# Editing a nanobody against a HEPN domain protein

The starting design is a nanobody that meets its target, a HEPN domain-containing protein from unclassified Candidatus Micrarchaeota, with all three CDR loops and part of its framework.

Target: MKKGEVRRIHPDAAQCRALLAKAEADLKAAEDNLKAGHYNWALAIAYNAMLTAGLALMAFKGYRASSDSHHLAVVKFCASILPAETTPLTNAFNHYRVRRHDVVYGEAGSVAPSEARKAVEKARELVSIIQDKTR

Starting design: QVQLQESGGGLVQAGGSLRLSCAVSGITSVFLNYYWYRQAPGKQRELVAIIDDAGRTMYADSAKGRFTISRDNTKNTVYLQMDNLKPEDTAVYYCNAVDLFGVYWGQGTQVTVSS

In silico complex, binder last:
């Protein structure tokens, strides 16, 4: 992590819990939309759940993202804090951060079913690991 | 303290329009995302619209083409314009924000669409 991408704050377990509760609710919504065939929306929700869980980890550890490159700072924080065996998961998180720029309003079918399923799977895995690490 | 207060709900006939507002006070940092959720009686809360820190908008399939999320940075207010309303849009609508410090929810505003 470069200096200036995060800054120290007082750890906040209550905000960690609130962010994780939002992430979990959003994941259930993503799973429902996946089943309903709303693949673009399911991917969008899945990414937002990953972002929200990453912010929860930051609140737990006493950090916040800086004003520049906020989404990337959260990804980098997760990669630096979570165990090395989670690297495929934090790589997926970064992939969906970039992918979200390509998910364009309007066109059904721009996200393939398998892509949406993978995004929801990775989001579930990341939220679960962060839940375990913030107990 | 960041606080969110929704307004603009009410009773409207099918085919009508409403504009919901979410006034944000106590702002101390950059908001990453604003969200509108809704919860119909006996149903799970569902995400309807997102506007991110770059102003990019995304919508649930049920809302696409009828609802528009927007923000006014000078008034620190987020809006949901709802057109061509249907009875199935009846719900409590919640404003939600995520900033660099945490997550914040409004108390909700009731929208009732009569047939």
């Amino acid at each position: 992590m470069k200096k200036g991408e995060v800054r120290r704050i007082h750890p906040d377990a209550a905000q960690c819990r609130a962010l994780l509760a939002k992430a979990e609710a959003d994941l259930k919504a993503a799973e429902d939309n996946l089943k309903a065939g709303h693949y673009n929306w399911a991917l969008a929700i899945a990414y937002n759940a990953m972002l929200t869980a990453g912010l929860a980890l930051m609140a737990f550890k006493g950090y916040r993202a800086s004003s520049d490159s906020h989404h990337l700072a959260v990804v980098k924080f997760c990669a630096s804090i979570l165990p090395a065996e989670t690297t495929p998961l934090t790589n997926a998180f970064n992939h969906y951060r970039v992918r979200r720029h390509d998910v364009v309003y309007g066109e059904a079918g721009s996200v393939a079913p398998s892509e949406a399923r993978k995004a929801v799977e990775k989001a579930r895995e990341l939220v679960s690991i962060i839940q375990d690490k913030t107990r | 303290q960041v606080q969110l207060q929704e307004s603009g709900g009410g009773l409207v006939q099918a085919g009508g329009s409403l504009r919901l507002s979410c006034a944000v006070s106590g702002i101390t940092s950059v908001f990453l995302n604003y969200y509108w959720y809704r919860q119909a009686p006996g149903k799970q809360r569902e995400l309807v619209a997102i506007i991110d820190d770059a102003g990019r908008t995304m919508y649930a399939d049920s809302a696409k083409g009828r609802f528009t999320i927007s923000r006014d940075n000078t008034k620190n207010t987020v809006y949901l314009q709802m057109d061509n309303l249907k009875p199935e849009d009846t719900a409590v609508y919640y404003c939600n924000a995520v900033d660099l410090f945490g997550v914040y929810w409004g108390q909700g505003t009731q929208v009732t669409v009569s047939s």

Numbering is sequential along each chain, and residues are the binder's unless marked as the target's. Asn33 and Tyr35 in CDR1 hydrogen-bond to target Asn48. Framework Leu47 and Ala60 join CDR2's Ile50 and Met58 around target Trp41. Framework Tyr37 hydrogen-bonds to target Lys22 and Asp26, and CDR3 lies along the same helix.

All structures and binding effects here are model predictions, untested by any assay.

## Design 1: V30I+Y35W+Y59F

In CDR1, Val30 touches target His70, and Tyr35 lies against target Lys22 and Asn48. CDR2's Tyr59 grazes target Trp41. The modelled interaction gets weaker, and no reliable pose emerges. Tryptophan may be a poor substitute for Tyr35's hydrogen-bonding phenol.

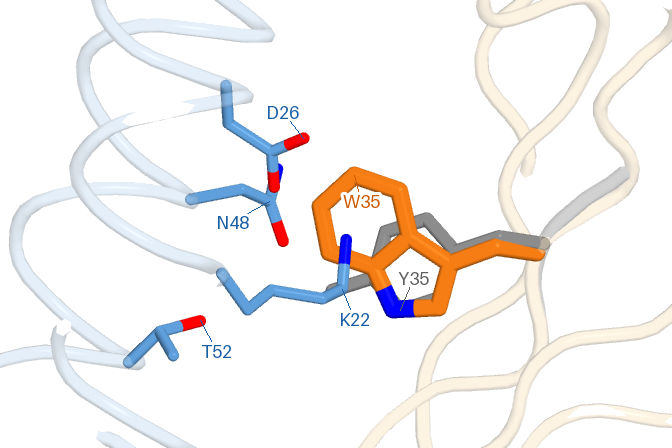
Y35W, with the old side chain gray, the new one orange, and target Lys22, Asp26, Asn48 and Thr52 blue. Here and below, any dashes link polar atoms that lie close in one sampled model; some don't hold up in repeat predictions, and the text doesn't count them.

## Design 2: G102S+V103I

In CDR3, Gly102 skims target Gln15 and Leu19, while Val103 rests against target Ala18, Leu19 and Lys22. The calculation strongly disfavors the pair. Placement is uncertain, but the larger residues may crowd the helix.

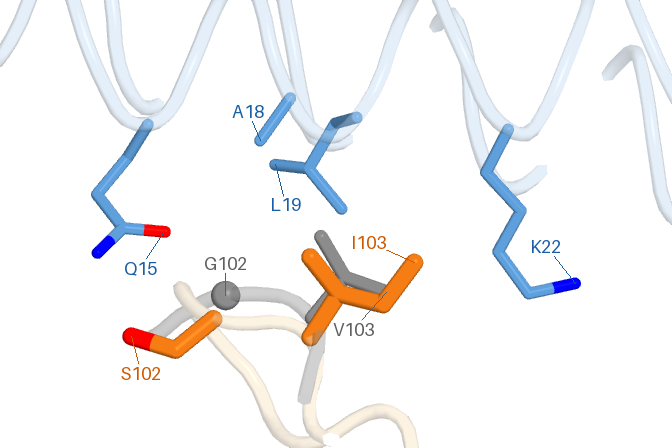
V103I and G102S beside target Gln15, Ala18, Leu19 and Lys22.

## Design 3: L32A+I50N+L100V

Leu32 touches target Leu55 and His70, Ile50 meets target Trp41, and Leu100 also reaches target His70. The modelled interaction becomes much weaker, with no dependable pose. Removing nonpolar surface from all three loops is a plausible cause.

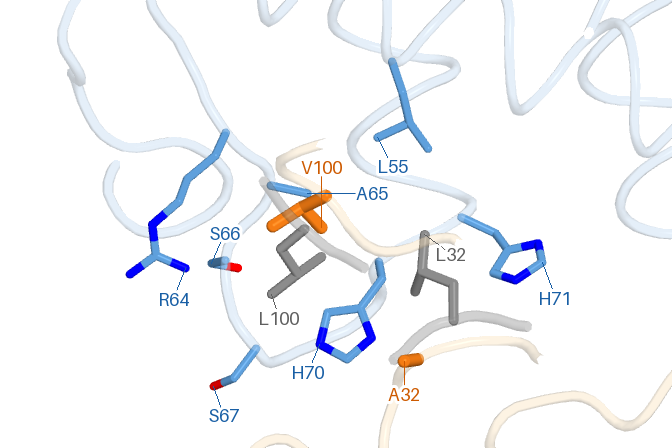
L100V and L32A overlaid on the earlier pose, near target Leu55, Arg64 and His70.

## Design 4: R56G+F101G

CDR2's Arg56 hydrogen-bonds to the backbone of target Arg100 and touches target His101. CDR3's Phe101 leans on target Arg64. The modelled interaction gets much stronger, making this the running best.

The pose shifts. Gly56 brushes target Val104 and Tyr105, and Gly101 takes over Val103's backbone hydrogen bond to target Gln15. Asp52 gains a salt bridge with target Arg100, Ser29 hydrogen-bonds to target Arg64, and Leu100 moves from target His70 to target Leu55. Shedding bulk may let the nanobody settle better, though neither edit can be credited alone.

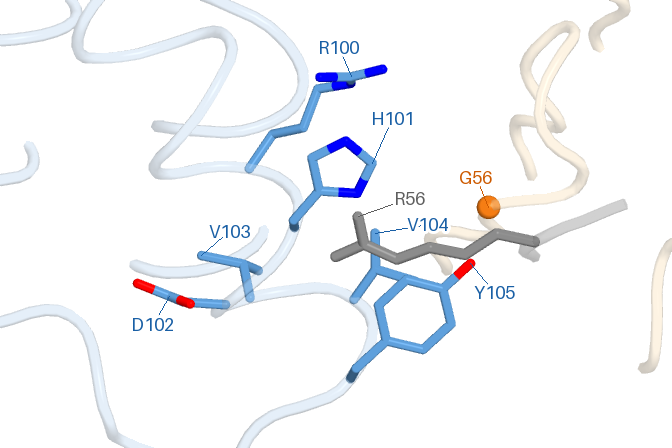
R56G beside target Arg100, His101, Val104 and Tyr105.

## Design 5: G56A+Y59F+D99P

All three old contacts are light: Gly56 with target Val104 and Tyr105, Tyr59 with target Trp41, and Asp99 with target Leu19 and Leu55. This design is heavily disfavored by the calculation. Ala56 presses on target Val104, but Ser29 loses its hydrogen bond and Leu100 trades target Leu55 and Met58 for target Ala65. Alanine and proline may restrict the loops' backbones unhelpfully.

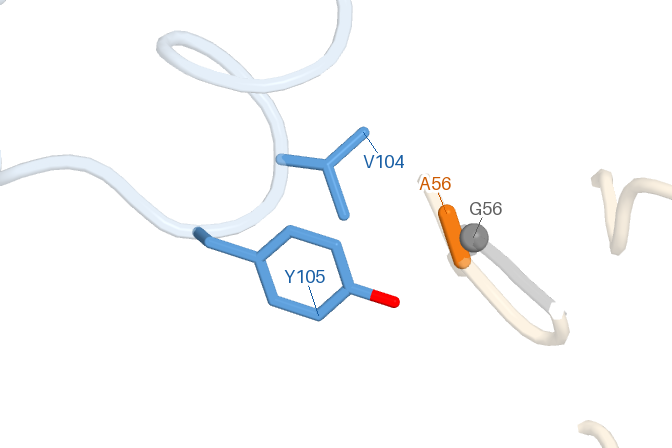
G56A beside target Val104 and Tyr105.

## Design 6: N96Y+L100F

In CDR3, Asn96 hydrogen-bonds to target Lys22, and Leu100 sits among target Leu55, Met58, Ala59 and Arg64. The modelled interaction weakens sharply. The binder cannot be placed reliably, perhaps because these sites lack room for rings.

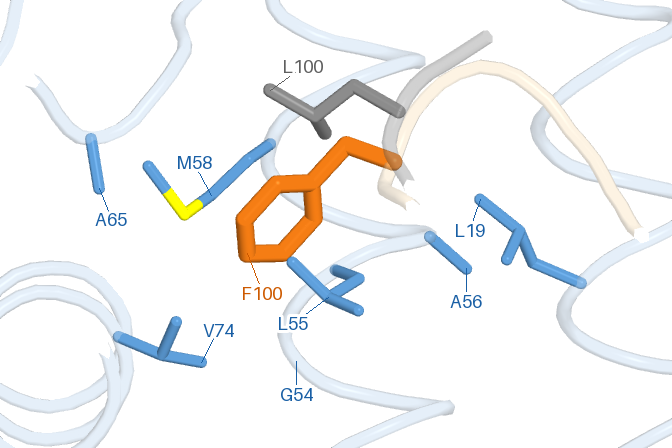
L100F overlaid on the earlier pose, near target Leu55, Met58 and Ala65.

## Design 7: L32Q+D52A

Leu32 covers target Leu55 and His70, while CDR2's Asp52 pairs with target Arg100. The calculation strongly disfavors the edits and leaves the pose unresolved. Giving up both a hydrophobic side chain and a salt bridge probably contributes.

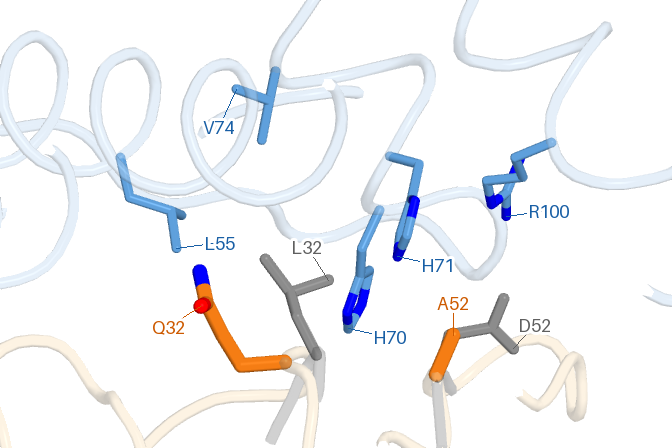
L32Q and D52A overlaid on the earlier pose, near target Leu55, His70 and Arg100.

## Design 8: Y35F+Y59L

Tyr35 hydrogen-bonds to target Asn48, whereas Tyr59 hardly reaches target Trp41. The modelled interaction is weaker. Phe35 keeps the packing without the bond, and Leu59 stays peripheral. This suggests that Tyr35's hydroxyl matters, although the edit is not isolated.

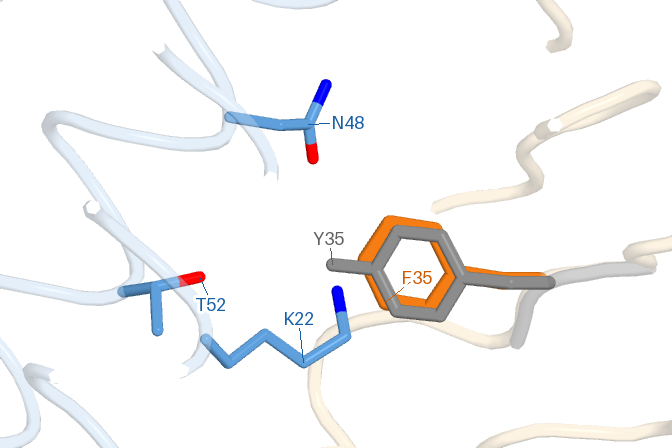
Y35F beside target Lys22, Asn48 and Thr52.

## Design 9: S29Y+Y35F+D53S

Ser29 and Tyr35 hydrogen-bond to target Arg64 and Asn48 respectively, and Asp53 skims target His70 and His71. The result is a far weaker modelled interaction. All three replacements make only glancing contacts, so the two missing CDR1 bonds are the likely cost.

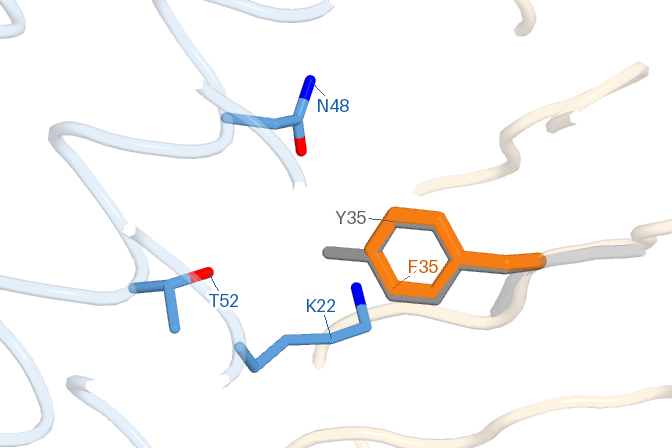
Y35F with target Lys22, Asn48 and Thr52.

## Design 10: N33V+D53N

Asn33 hydrogen-bonds to target Asn48, and Asp53 lies at the edge of target His70 and His71. The calculation disfavors this pair by a wide margin. Asn53 gains a hydrogen bond to target His70, but Val33's side chain cannot form one, and Ser29 loses its own. The new bond apparently cannot offset these losses.

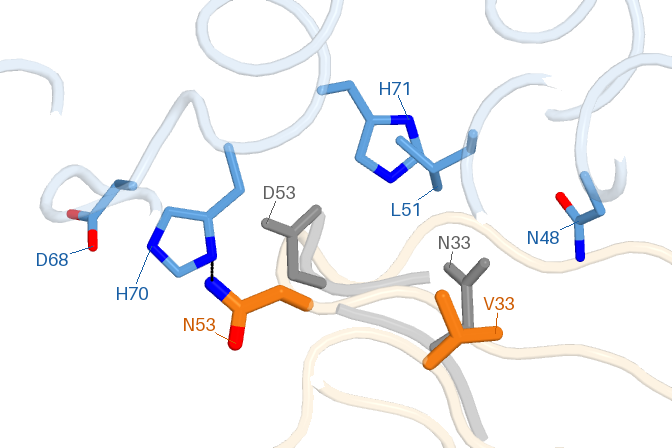
N33V and D53N near target Asn48, Leu51, His70 and His71.

## Design 11: N33S+Y35H

Asn33 and Tyr35 share target Asn48 as a hydrogen-bond partner. Replacing them greatly weakens the modelled interaction, and no trustworthy pose results. Both replacements are polar but shorter, suggesting that reach and geometry matter here.

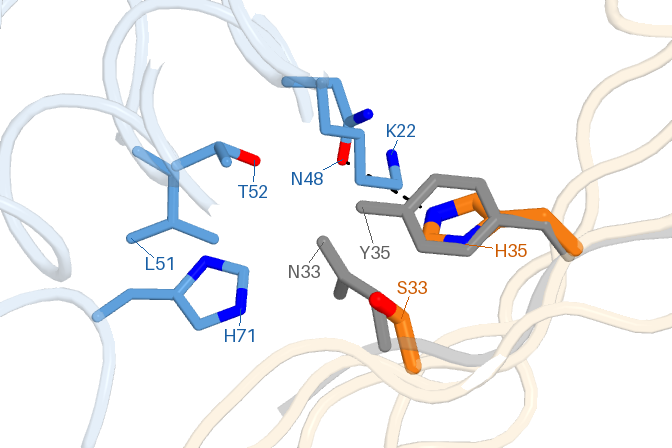
Y35H and N33S near target Lys22, Asn48 and His71.

## Design 12: V98Q+V103I

Both CDR3 valines touch target Lys22, and Val103 also meets target Ala18 and Leu19. The edits are strongly disfavored by the calculation. Gln98 hydrogen-bonds to target Lys22 and Thr52, and Ile103 keeps its packing while adding a backbone bond to target Gln15. However, Asn96 loses its bond and Leu100 leaves target Leu55 and Met58, so the added bulk may displace better contacts.

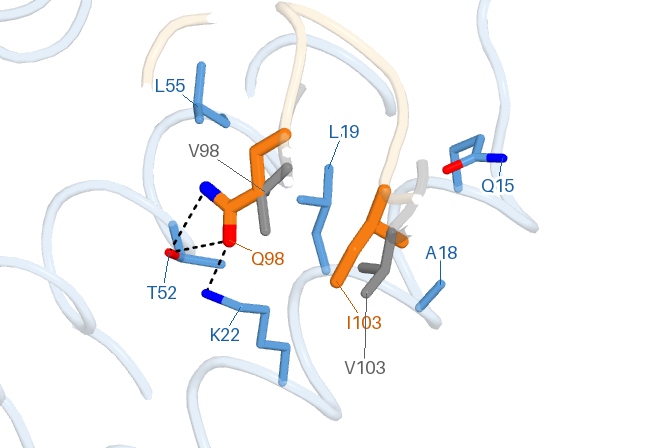
V98Q and V103I near target Gln15, Leu19, Lys22 and Thr52.

## Design 13: V30I+Y35R

Val30 now only grazes target His70, while Tyr35 holds target Asn48. The modelled interaction gets much weaker, without a reliable pose. Arginine may be unwelcome near positively charged target Lys22.

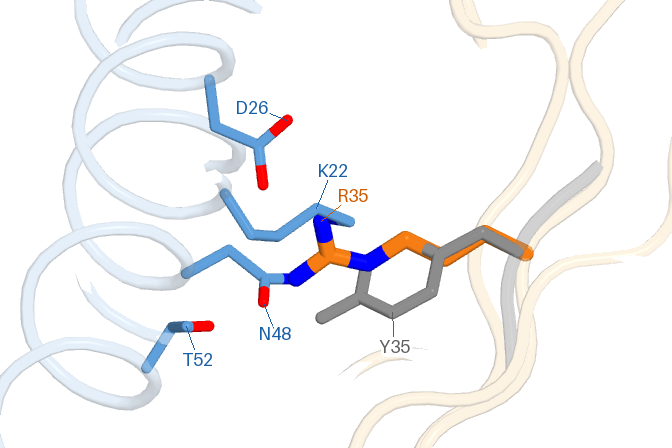
Y35R overlaid on the earlier pose, near target Lys22, Asp26 and Asn48.

## Design 14: D52S+G101L+V103E

Asp52 pairs with target Arg100, Gly101's backbone bonds to target Gln15, and Val103 covers target Ala18, Leu19 and Lys22. The calculation heavily disfavors the combination. The pose shifts: Ser52 and Leu101 find no lasting partners, Glu103 retains only target Lys22, and Ile50 leaves target Trp41. Losing the salt bridge and putting charge on a nonpolar patch may both hurt.

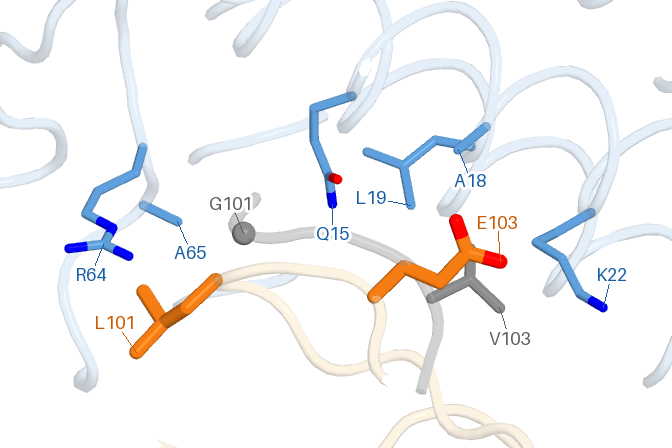
V103E and G101L near target Gln15, Leu19, Lys22 and Arg64.

## Design 15: Y35N+T57W+N96E

Tyr35 and Asn96 hydrogen-bond to target Asn48 and Lys22 respectively, and CDR2's Thr57 brushes target Val104. A large weakening of the modelled interaction follows. Glu96 forms a salt bridge with target Lys22, but Asn35 and Trp57 make little contact. The new charge pair probably cannot compensate for losing tyrosine's ring and hydroxyl.

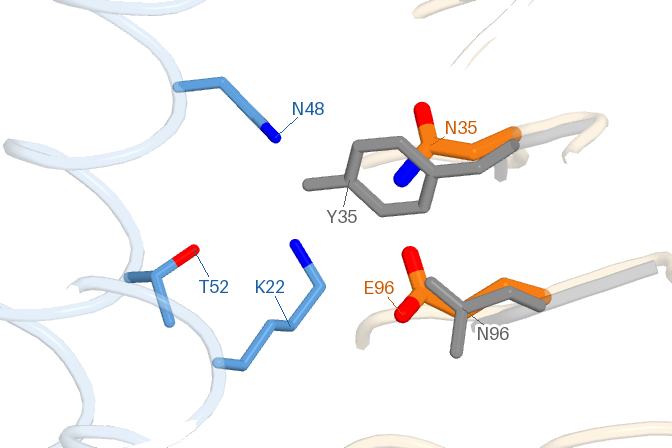
Y35N and N96E beside target Lys22, Asn48 and Thr52.

## Design 16: G55V+V103E

CDR2's Gly55 skims target Tyr105, and Val103 rests on target Ala18, Leu19 and Lys22. The calculation strongly disfavors this design, and its placement is uncertain. Glutamate may again suit the patch poorly, while valine could strain CDR2.

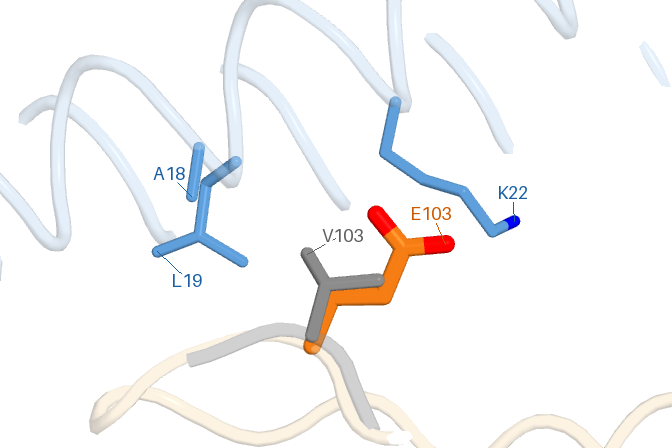
V103E overlaid on the earlier pose, near target Ala18, Leu19 and Lys22.

## Design 17: Y35T+D52Q+M58D

Tyr35 bonds to target Asn48, Asp52 pairs with target Arg100, and the binder's Met58 lies across target Trp41, Ala44 and Val104. The modelled interaction is far weaker. Asp58 takes over the salt bridge but packs only against target Trp41, Thr35 and Gln52 make faint contacts, and Ser29 and Asn96 lose their bonds. Relocating the charge seems not to make up for the lost packing and hydrogen bonds.

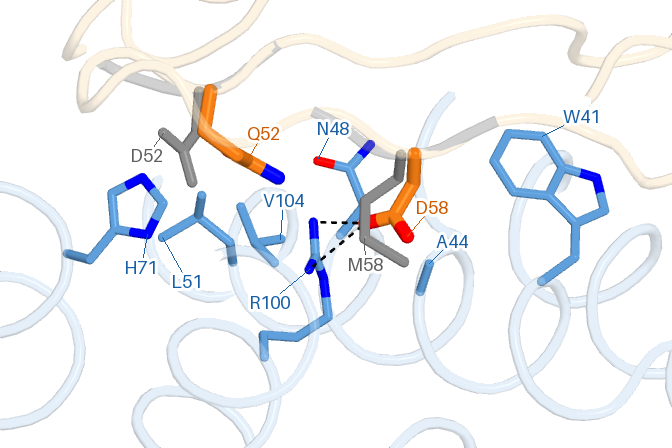
M58D and D52Q near target Trp41, Ala44, Arg100 and Val104.

## Design 18: D53E+D99N+L100S

Asp53 grazes target His70 and His71, Asp99 grazes target Leu19 and Leu55, and Leu100 contacts target Leu55, Met58, Ala59 and Arg64. The modelled interaction gets stronger, and this becomes the running best.

Glu53 reaches target His71, while Asn99 remains lightly engaged. Ser100 still touches target Met58 and Ala59 and hydrogen-bonds to the backbone of target Tyr63, in a strand. Val98 gains packing against target Leu19 and Leu55. A small polar residue may let CDR3 sit closer, although the three edits cannot be separated.

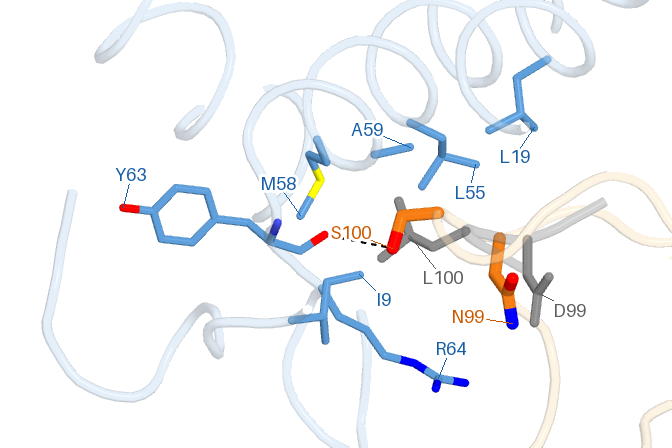
L100S and D99N near target Leu55, Met58, Ala59 and Tyr63.

## The final design: D53E+R56G+D99N+L100S+F101G

Design 18, which carries forward the edits of design 4, is the overall best. The calculation strongly favors it over the start and predicts its interface with confidence.

Final design: QVQLQESGGGLVQAGGSLRLSCAVSGITSVFLNYYWYRQAPGKQRELVAIIDEAGGTMYADSAKGRFTISRDNTKNTVYLQMDNLKPEDTAVYYCNAVNSGGVYWGQGTQVTVSS

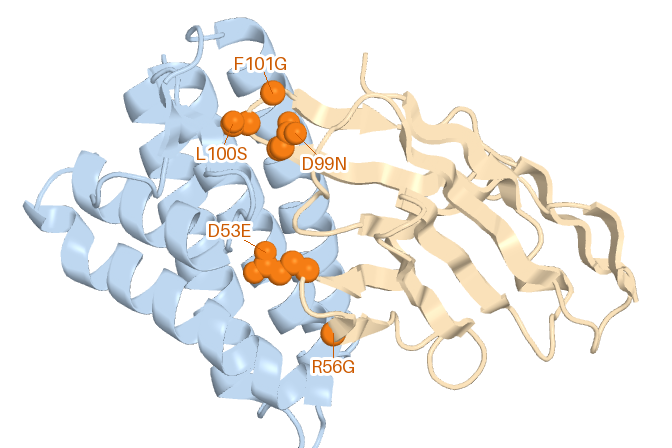
The final complex, with the target pale blue, the binder pale orange, and side chains that differ from the start as orange spheres.

## What this target wants from a binder

The predictions favor well-placed polar partners for the target's helices: Asn33 and Tyr35 for target Asn48, Tyr37 and Asn96 for target Lys22, and Asp52 for target Arg100. Hydrophobic packing surrounds these. Leu47, Ile50 and Met58 cover target Trp41, Leu32 meets target His70 and His71, and compact valines at 98 and 103 fit against target Leu19 and Lys22.

Small residues are favored elsewhere, with glycine at 56 and 101 and serine at 100. In the final model, Gly56's backbone hydrogen-bonds to target Tyr105.

The calculation disfavors designs that replace Tyr35 or Asp52, put charge at 103, or enlarge the CDR3 residues facing the target, even when new bonds appear. Because every design combines edits, these preferences for individual positions remain inferences.